The target is a methyl-accepting transducer domain-containing protein from Rhodospirillales.

Target sequence: MSSLPSSAPATRPGASSTRARALSLDEGAKALSTHCMGAFQAFQGLNQLAEDMRILSLNAELAAGRAGTAGVAVRALTQYTRQLVSQLNRLEQEMSALKIATNDLSDRTTKDLEALRQIRETAANDGYESSQRNEAEALASATALLGQMMDNARKLGGHAGRIRQVADQSNGIATNIAIEAAAAGRHESEFRTVSDTMKRYIEVLQSMVERANHAIRQADEMGQALTRRLAASA

The site is a helical surface that combines small and hydrophobic side chains with polar and charged ones. A 72-residue minibinder meets it through its third and fourth helices.

Starting binder: DEFEEEFKQFLELIRKLLKNGGNEEILKSIAKLLLKVNDFRHRAFMFTIFAEILGEEVVEKFIEIYKEEAKK

Predicted complex (target, then binder):
Amino acid sequence: MSSLPSSAPATRPGASSTRARALSLDEGAKALSTHCMGAFQAFQGLNQLAEDMRILSLNAELAAGRAGTAGVAVRALTQYTRQLVSQLNRLEQEMSALKIATNDLSDRTTKDLEALRQIRETAANDGYESSQRNEAEALASATALLGQMMDNARKLGGHAGRIRQVADQSNGIATNIAIEAAAAGRHESEFRTVSDTMKRYIEVLQSMVERANHAIRQADEMGQALTRRLAASA
Amino acid sequence: DEFEEEFKQFLELIRKLLKNGGNEEILKSIAKLLLKVNDFRHRAFMFTIFAEILGEEVVEKFIEIYKEEAKK
């Protein structure tokens, strides 16, 4: 214990609690990009999940059709599910486009921050006025790109919210299928299997949304800190 | 109309169930009511409301009661 005070006379206890905000701009931008990509990674497999749900819904609709009167309610419920799966497909396409745009912003931000670092090294050696103007331009460019990356993270949050709504609606449909199955006589086991399988897919979908929301919150916190730091540097 | 009367009876049973903490006799009465609802879209609407108000644990209990009532 006696060795600590002599090694850090200017260090306050609060400095360690803000260590993430004291990271270099390069380290912060990398962390922001990691959080943004983590949010997109949370939805890896959404295409396959939507296809599994589509196939389940089609097979369930056919089985309900073969059940005649006993399958009328289940058939209508599975048709609803197909509409919800179509929404998942559109959302996946939108998120895929957003991921590509966000990767481009991340690459450009990294390049701008590297350029800023190099300009500052040159300015420390030369003191040229053109180096100061170039620094201001690089700083402004990096700040704008971080803002755009943050806008894309918020758009992904909107898509995650819409996927959550699809999950909630699909869960209601699965519950209704389970209840209708209970009164379906010899068709009960088949219809209950549809409900149980759908609920398993919905749990995976909800897990994707939860992971994405966590990563988006982390990206938002890091992005705000970086934007404030860059604005203060101007 | 017939749906409005069915729905009023359904809501009254829900209210009683909330006051009595998942009473099986009230759940059985709800099951009997819903089995008499001929329009599957009316049943689906009422099932959805039931599930939203009472939660998944009560729904799983209700499904078993509903199954037993349907055999009669």
């Amino acid at each position: 214990m006696s060795s600590l005070p002599s090694s850090a006379p200017a260090t306050r206890p609060g400095a360690s609690s803000t260590r993430a905000r004291a990271l270099s701009l390069d380290e912060g931008a990398k962390a922001l990009s990691t959080h943004c990509m983590g949010a997109f990674q949370a939805f890896q497999g959404l295409n396959q999940l939507a296809e599994d749900m589509r196939i389940l819904s089609l097979n369930a609709e056919l089985a309900a059709g073969r059940a005649g009167t006993a399958g009328v309610a289940v058939r209508a419920l599975t048709q609803y599910t197909r509409q919800l799966v179509s929404q998942l497909n559109r959302l996946e396409q939108e998120m895929s486009a957003l991921k590509i745009a966000t990767n481009d912003l991340s690459d450009r931000t990294t390049k701008d921050l590297e350029a800023l670092r190099q300009i500052r090294e040159t300015a420390a050696n030369d003191g040229y006025e053109s180096s100061q103007r170039n620094e201001a331009e690089a700083l402004a460019s990096a700040t704008a790109l971080l803002g755009q990356m943050m806008d894309n993270a918020r758009k992904l949050g909107g898509h995650a919210g819409r996927i959550r709504q699809v999950a909630d609606q699909s869960n209601g449909i699965a519950t209704n299928i389970a209840i209708e199955a209970a009164a379906a006589g010899r068709h009960e086991s088949e219809f209950r299997t549809v409900s149980d399988t759908m609920k398993r897919y919905i749990e995976v979908l909800q897990s994707m949304v939860e992971r994405a929301n966590h990563a988006i919150r982390q990206a938002d916190e890091m992005g705000q800190a970086l934007t404030r730091r860059l604005a203060a540097s101007a | 109309d017939e749906f409005e009367e069915e729905f009023k009876q359904f809501l009254e049973l829900i209210r009683k169930l909330l006051k009595n903490g998942g009473n099986e006799e009230i759940l059985k009465s709800i099951a009997k009511l819903l089995l008499k609802v001929n329009d599957f879209r009316h049943r689906a609407f009422m099932f959805t409301i039931f599930a939203e108000i009472l939660g998944e644990e009560v729904v799983e209990k209700f499904i078993e009661i509903y199954k037993e009532e349907a055999k009669k």

All structures and outcomes here are computational predictions from a structural model, plausible but not verified by experiment. Each trial is compared with the reference, the best design so far. Replaced residues always belong to the binder, and the residues they contact to the target.

## Trial 1

Q: Phe40, in helix 3, rests against the target's Ala73 and Ala76. What does proline in its place do?

A: The modelled interaction gets weaker, and the starting design remains the reference. No reliable pose emerges, perhaps because proline is too short to cover this patch.

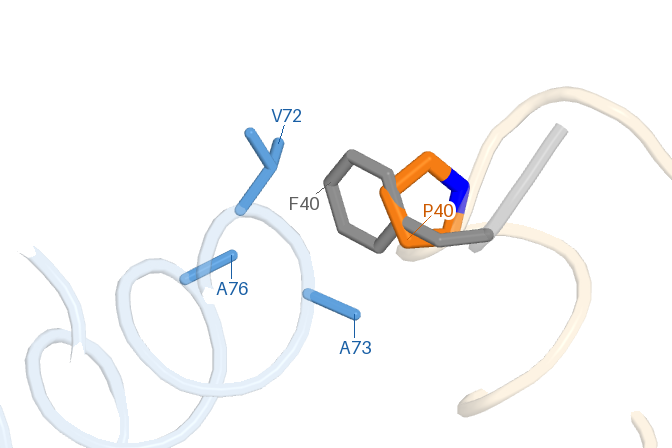
Proline in place of Phe40 near Val72, Ala73 and Ala76, with the old side chain gray, the new one orange and target residues blue. Each close-up shows one of several predicted models, with close polar atoms joined by dashes; a bond that most other predictions lack is treated as absent in the text.

## Trial 2

Q: Arg41 has no lasting target contact, while Phe47 lies against Asn176 and Ile179. What follows from proline in place of Arg41 and histidine in place of Phe47?

A: A predicted gain, and both join the reference. Pro41 makes no lasting contact. His47 keeps the packing and hydrogen-bonds to Asn176, while the binder's Phe40 reaches Leu77 and its Phe62 reaches Ile179. A polar ring may suit this partly polar spot, but neither replacement is tested alone.

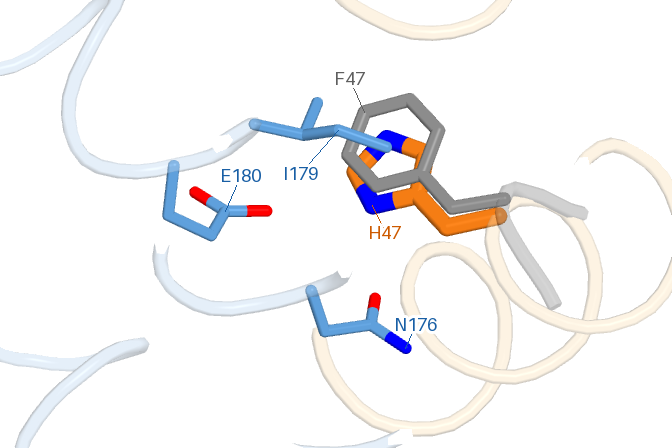
Histidine in place of Phe47, with target Asn176, Ile179 and Glu180.

## Trial 3

Q: Phe62, in helix 4, now leans on Ile179. How does tyrosine fare there?

A: It brings a large predicted gain and is carried forward. Tyr62 still meets Ile179, and the binder's Phe40 adds contact with Glu180, but His47 loses both its packing and its hydrogen bond with Asn176. The added hydroxyl may adjust how the helices sit, though the contacts hardly explain so large a gain.

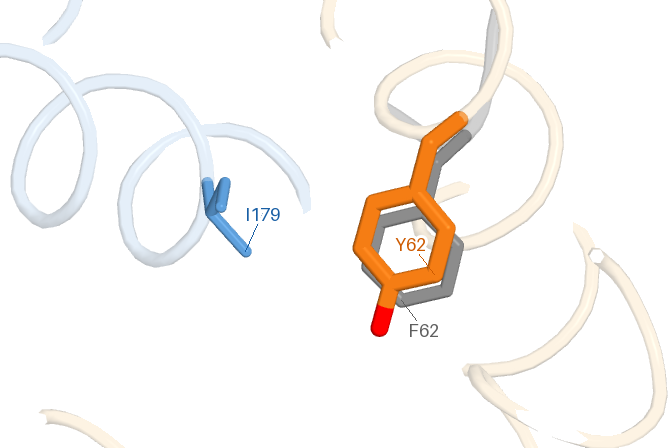
Tyrosine in place of Phe62, beside target Ile179.

## Trial 4

Q: Thr48 hydrogen-bonds to Asn176. What happens with aspartate in its place?

A: The modelled interaction gets much weaker, so Thr48 stays. Asp48 keeps the hydrogen bond, leaving the loss unexplained by contacts. Partly burying a charge may be costly here.

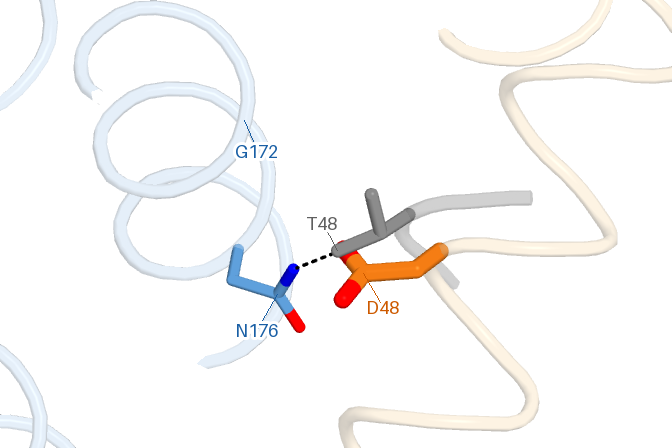
Aspartate in place of Thr48, with target Gly172 and Asn176.

## Trial 5

Q: Arg43 forms a salt bridge with Glu180. Lys67 forms one with Glu188 and packs against it and Ala182. What about methionine in place of Arg43 and arginine in place of Lys67?

A: The predicted loss is large, and the reference stands. The model cannot place the binder with confidence. Methionine cannot form a salt bridge, a plausible cause, but the bulkier Arg67 may contribute.

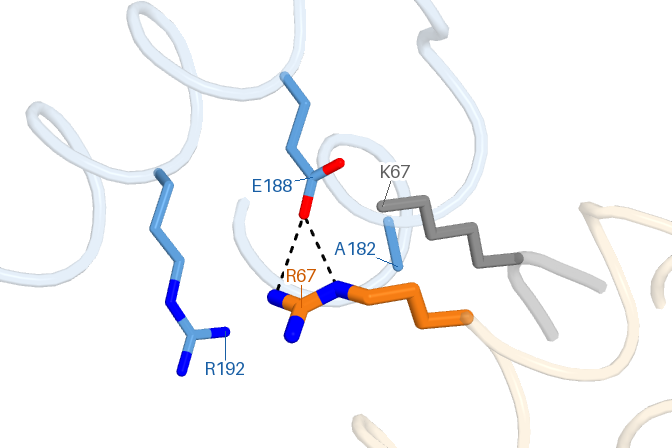
Arginine in place of Lys67, with target Ala182, Glu188 and Arg192.

## Trial 6

Q: Glu60 pairs with the charge of Arg192, and Ile63 sits against Ala178 and Ile179. What comes of aspartate in place of Glu60 and proline in place of Ile63?

A: A large predicted loss, so neither is kept. The pose is uncertain. Proline probably disturbs helix 4 and its packing, though aspartate's shorter reach could also matter.

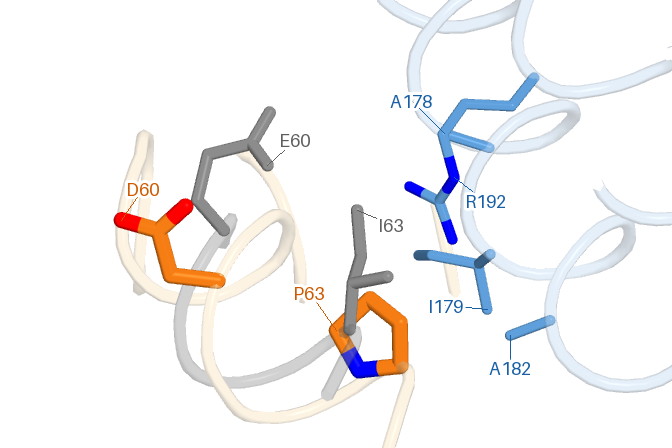
Proline in place of Ile63 and aspartate in place of Glu60, with target Ala178, Ile179 and Arg192.

## Trial 7

Q: Ala44 makes a backbone hydrogen bond to Asn176, and Ile63 contacts Ala178 and Ile179. What is the effect of histidine in place of Ala44 and tyrosine in place of Ile63?

A: The modelled interaction weakens sharply, and both are dropped. No dependable pose is found. Either ring might crowd a close-fitting surface.

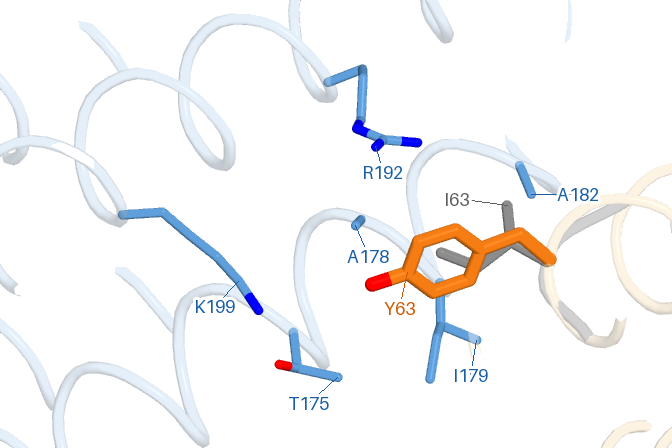
Tyrosine in place of Ile63, laid onto the reference pose near target Ala178, Ile179 and Ala182.

## Trial 8

Q: Ala44 bonds to Asn176 through its backbone, and Ala70 touches Ala183. How do methionine in place of Ala44 and aspartate in place of Ala70 fare?

A: They give a large predicted loss and are set aside. Met44 reaches Leu77 and Tyr80, and Asp70 still touches Ala183, but the pose shifts and the binder's Lys67 leaves Ala182. Methionine's bulk may displace the binder, or aspartate may suit its nonpolar neighbour poorly.

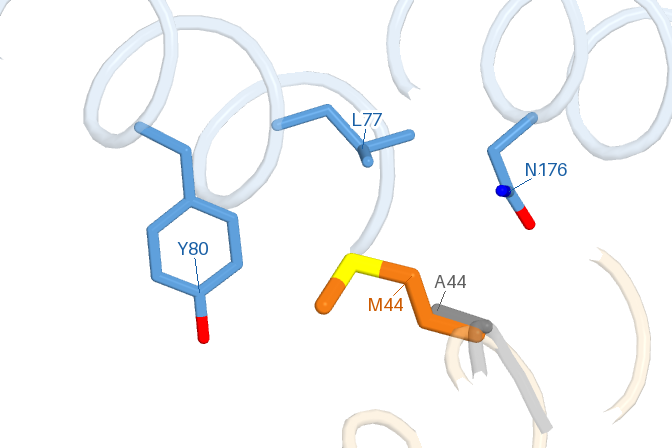
Methionine in place of Ala44, with target Leu77, Tyr80 and Asn176.

## Trial 9

Q: Tyr66 covers Ile179 and Ala183, while Lys67 contacts Ala182 and forms a salt bridge with Glu188. What results from aspartate in place of Tyr66 and asparagine in place of Lys67?

A: The modelled interaction becomes far weaker, leaving the reference unchanged. The binder has no convincing placement. Losing the aromatic cover, the positive charge or both could be responsible.

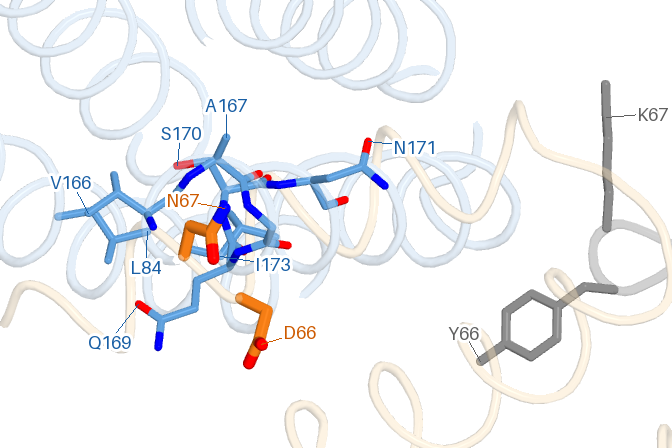
Aspartate in place of Tyr66 and asparagine in place of Lys67, laid onto the reference pose, with target Leu84 and Val166 to Asn171.

## Trial 10

Q: Ala44's backbone meets Asn176, and Lys67 meets Ala182 and Glu188. What does leucine in place of Ala44 do alongside arginine in place of Lys67?

A: Another large predicted loss, and neither is retained. The pose is again unreliable. Position 44 may lack room for leucine, but Arg67 also features in trial 5, so the cause stays open.

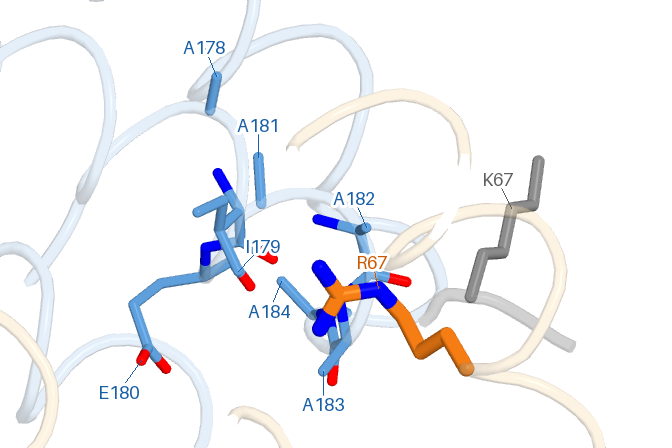
Arginine in place of Lys67, laid onto the reference pose, with target Ala178 to Ala184.

## Trial 11

Q: Ala51 only grazes Thr175. What happens with leucine in its place?

A: The modelled interaction gets much weaker, and alanine stays. Leu51 packs against Thr175 and Ile179, so added contact alone is no guarantee of a gain. Its bulk may strain the surrounding fit.

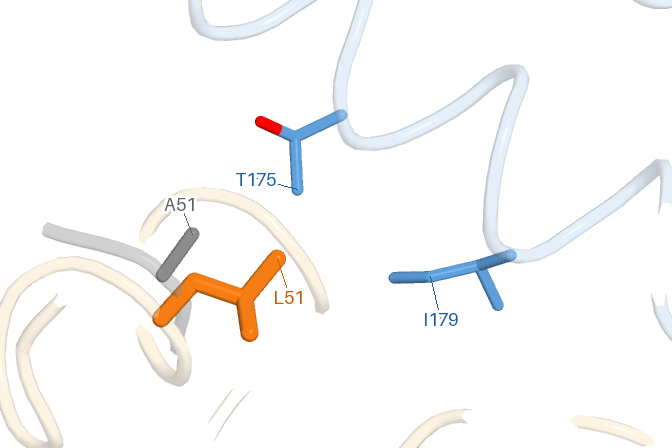
Leucine in place of Ala51, with target Thr175 and Ile179.

## Trial 12

Q: Glu60 has a salt bridge to Arg192. How does glutamine fare in its place?

A: The predicted interaction is essentially unchanged, and the reference keeps Glu60. Gln60 merely brushes Arg192, suggesting that this salt bridge contributes little.

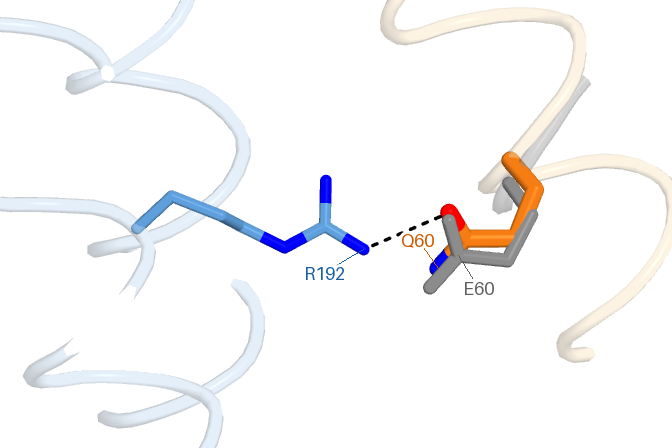
Glutamine in place of Glu60, beside target Arg192.

## Trial 13

Q: Ala51 lightly touches Thr175, and Ile63 rests on Ala178 and Ile179. What follows from tyrosine in place of Ala51 and phenylalanine in place of Ile63?

A: The predicted loss is large, and both are discarded. No trustworthy pose results. Crowding at position 51 would fit trial 11, though Phe63 may also be too big.

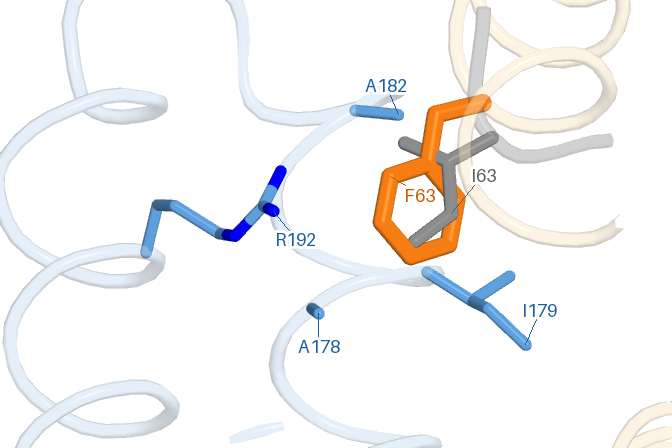
Phenylalanine in place of Ile63, with target Ala178, Ile179, Ala182 and Arg192.

## Trial 14

Q: His47 and Ile63 both contact Ile179, and Ile63 also meets Ala178. What about glutamate in place of His47 and serine in place of Ile63?

A: The modelled interaction weakens greatly, so the reference holds. The binder's placement is uncertain. Both replacements probably remove packing around Ile179, and their effects cannot be separated.

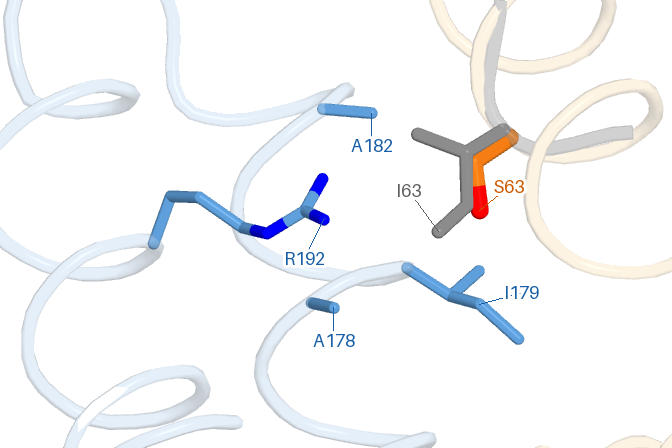
Serine in place of Ile63, laid onto the reference pose near target Ala178, Ile179 and Ala182.

## Trial 15

Q: His47 lies against Ile179, and Lys67 against Ala182 and Glu188. What comes of isoleucine in place of His47 and tyrosine in place of Lys67?

A: A large predicted loss, with neither carried forward. The model settles on no clear pose. Tyrosine cannot supply the salt bridge to Glu188, and isoleucine may fit less well than a flat ring.

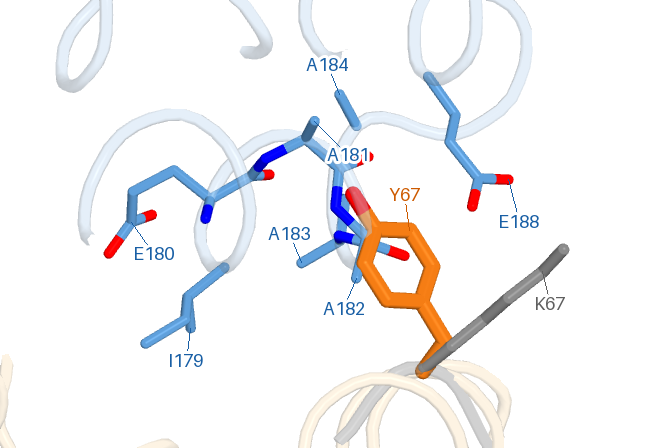
Tyrosine in place of Lys67, laid onto the reference pose, with target Ile179 to Ala184 and Glu188.

## Trial 16

Q: Glu5, in helix 1, has no lasting target contact, while Phe40 touches Ala73, Ala76, Leu77 and Glu180. What happens with arginine in place of Glu5 and isoleucine in place of Phe40?

A: The modelled interaction gets stronger, and both enter the reference. Arg5 makes no steady contact, and Ile40 packs against Val72 and Ala73. A branched side chain may fit this patch better, though Arg5 could help indirectly.

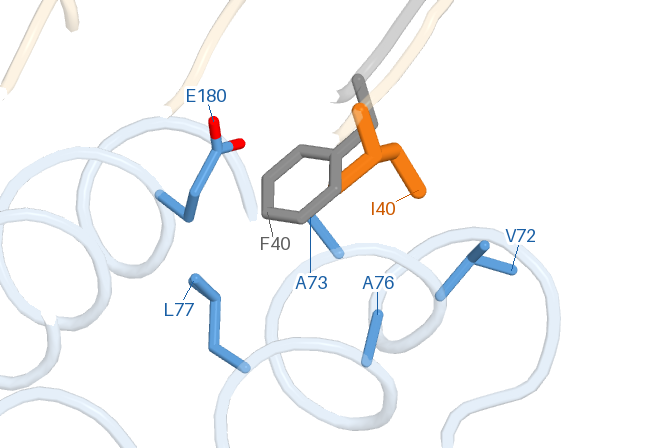
Isoleucine in place of Phe40, with target Val72, Ala73, Ala76, Leu77 and Glu180.

## What the target wants

The best design comes from trial 16. It carries Arg5, Ile40, Pro41, His47 and Tyr62, and shows a large predicted gain over the start, with a confidently modelled interface.

Final binder: DEFEREFKQFLELIRKLLKNGGNEEILKSIAKLLLKVNDIPHRAFMHTIFAEILGEEVVEKYIEIYKEEAKK

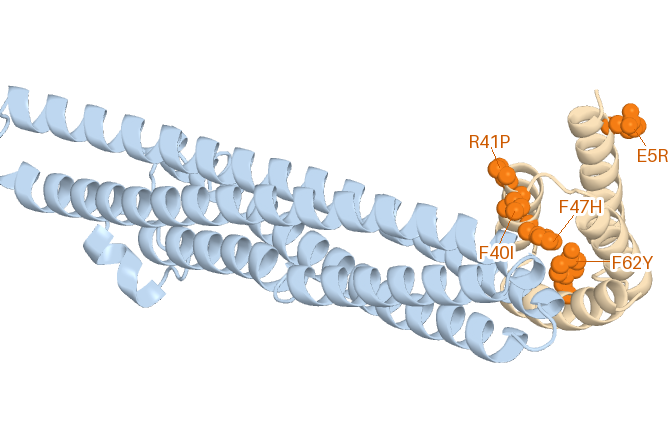
The final complex, with the target pale blue, the binder pale orange and side chains that differ from the start as orange spheres.

The predictions favor surrounding the target's Ile179 with the binder's His47, Tyr62, Ile63 and Tyr66: three rings and a branched hydrophobic side chain. Tyrosine at 62 is the only gain isolated to one replacement. Binder position 40 suits a sizeable hydrophobic residue facing the target's Ala73.

The favored designs also keep Thr48 and the backbone of Ala44 bonded to the target's Asn176, and small alanines at binder positions 51 and 70. Arg43 and Lys67 pair with the target's Glu180 and Glu188, whereas the charge at binder position 60 appears dispensable.

The predictions disfavor proline at binder position 40, aspartate at 48 and added bulk at 51. They also argue against enlarging Ala44 or replacing Arg43, Ile63, Tyr66, Lys67 or Ala70, though that evidence comes only from paired replacements.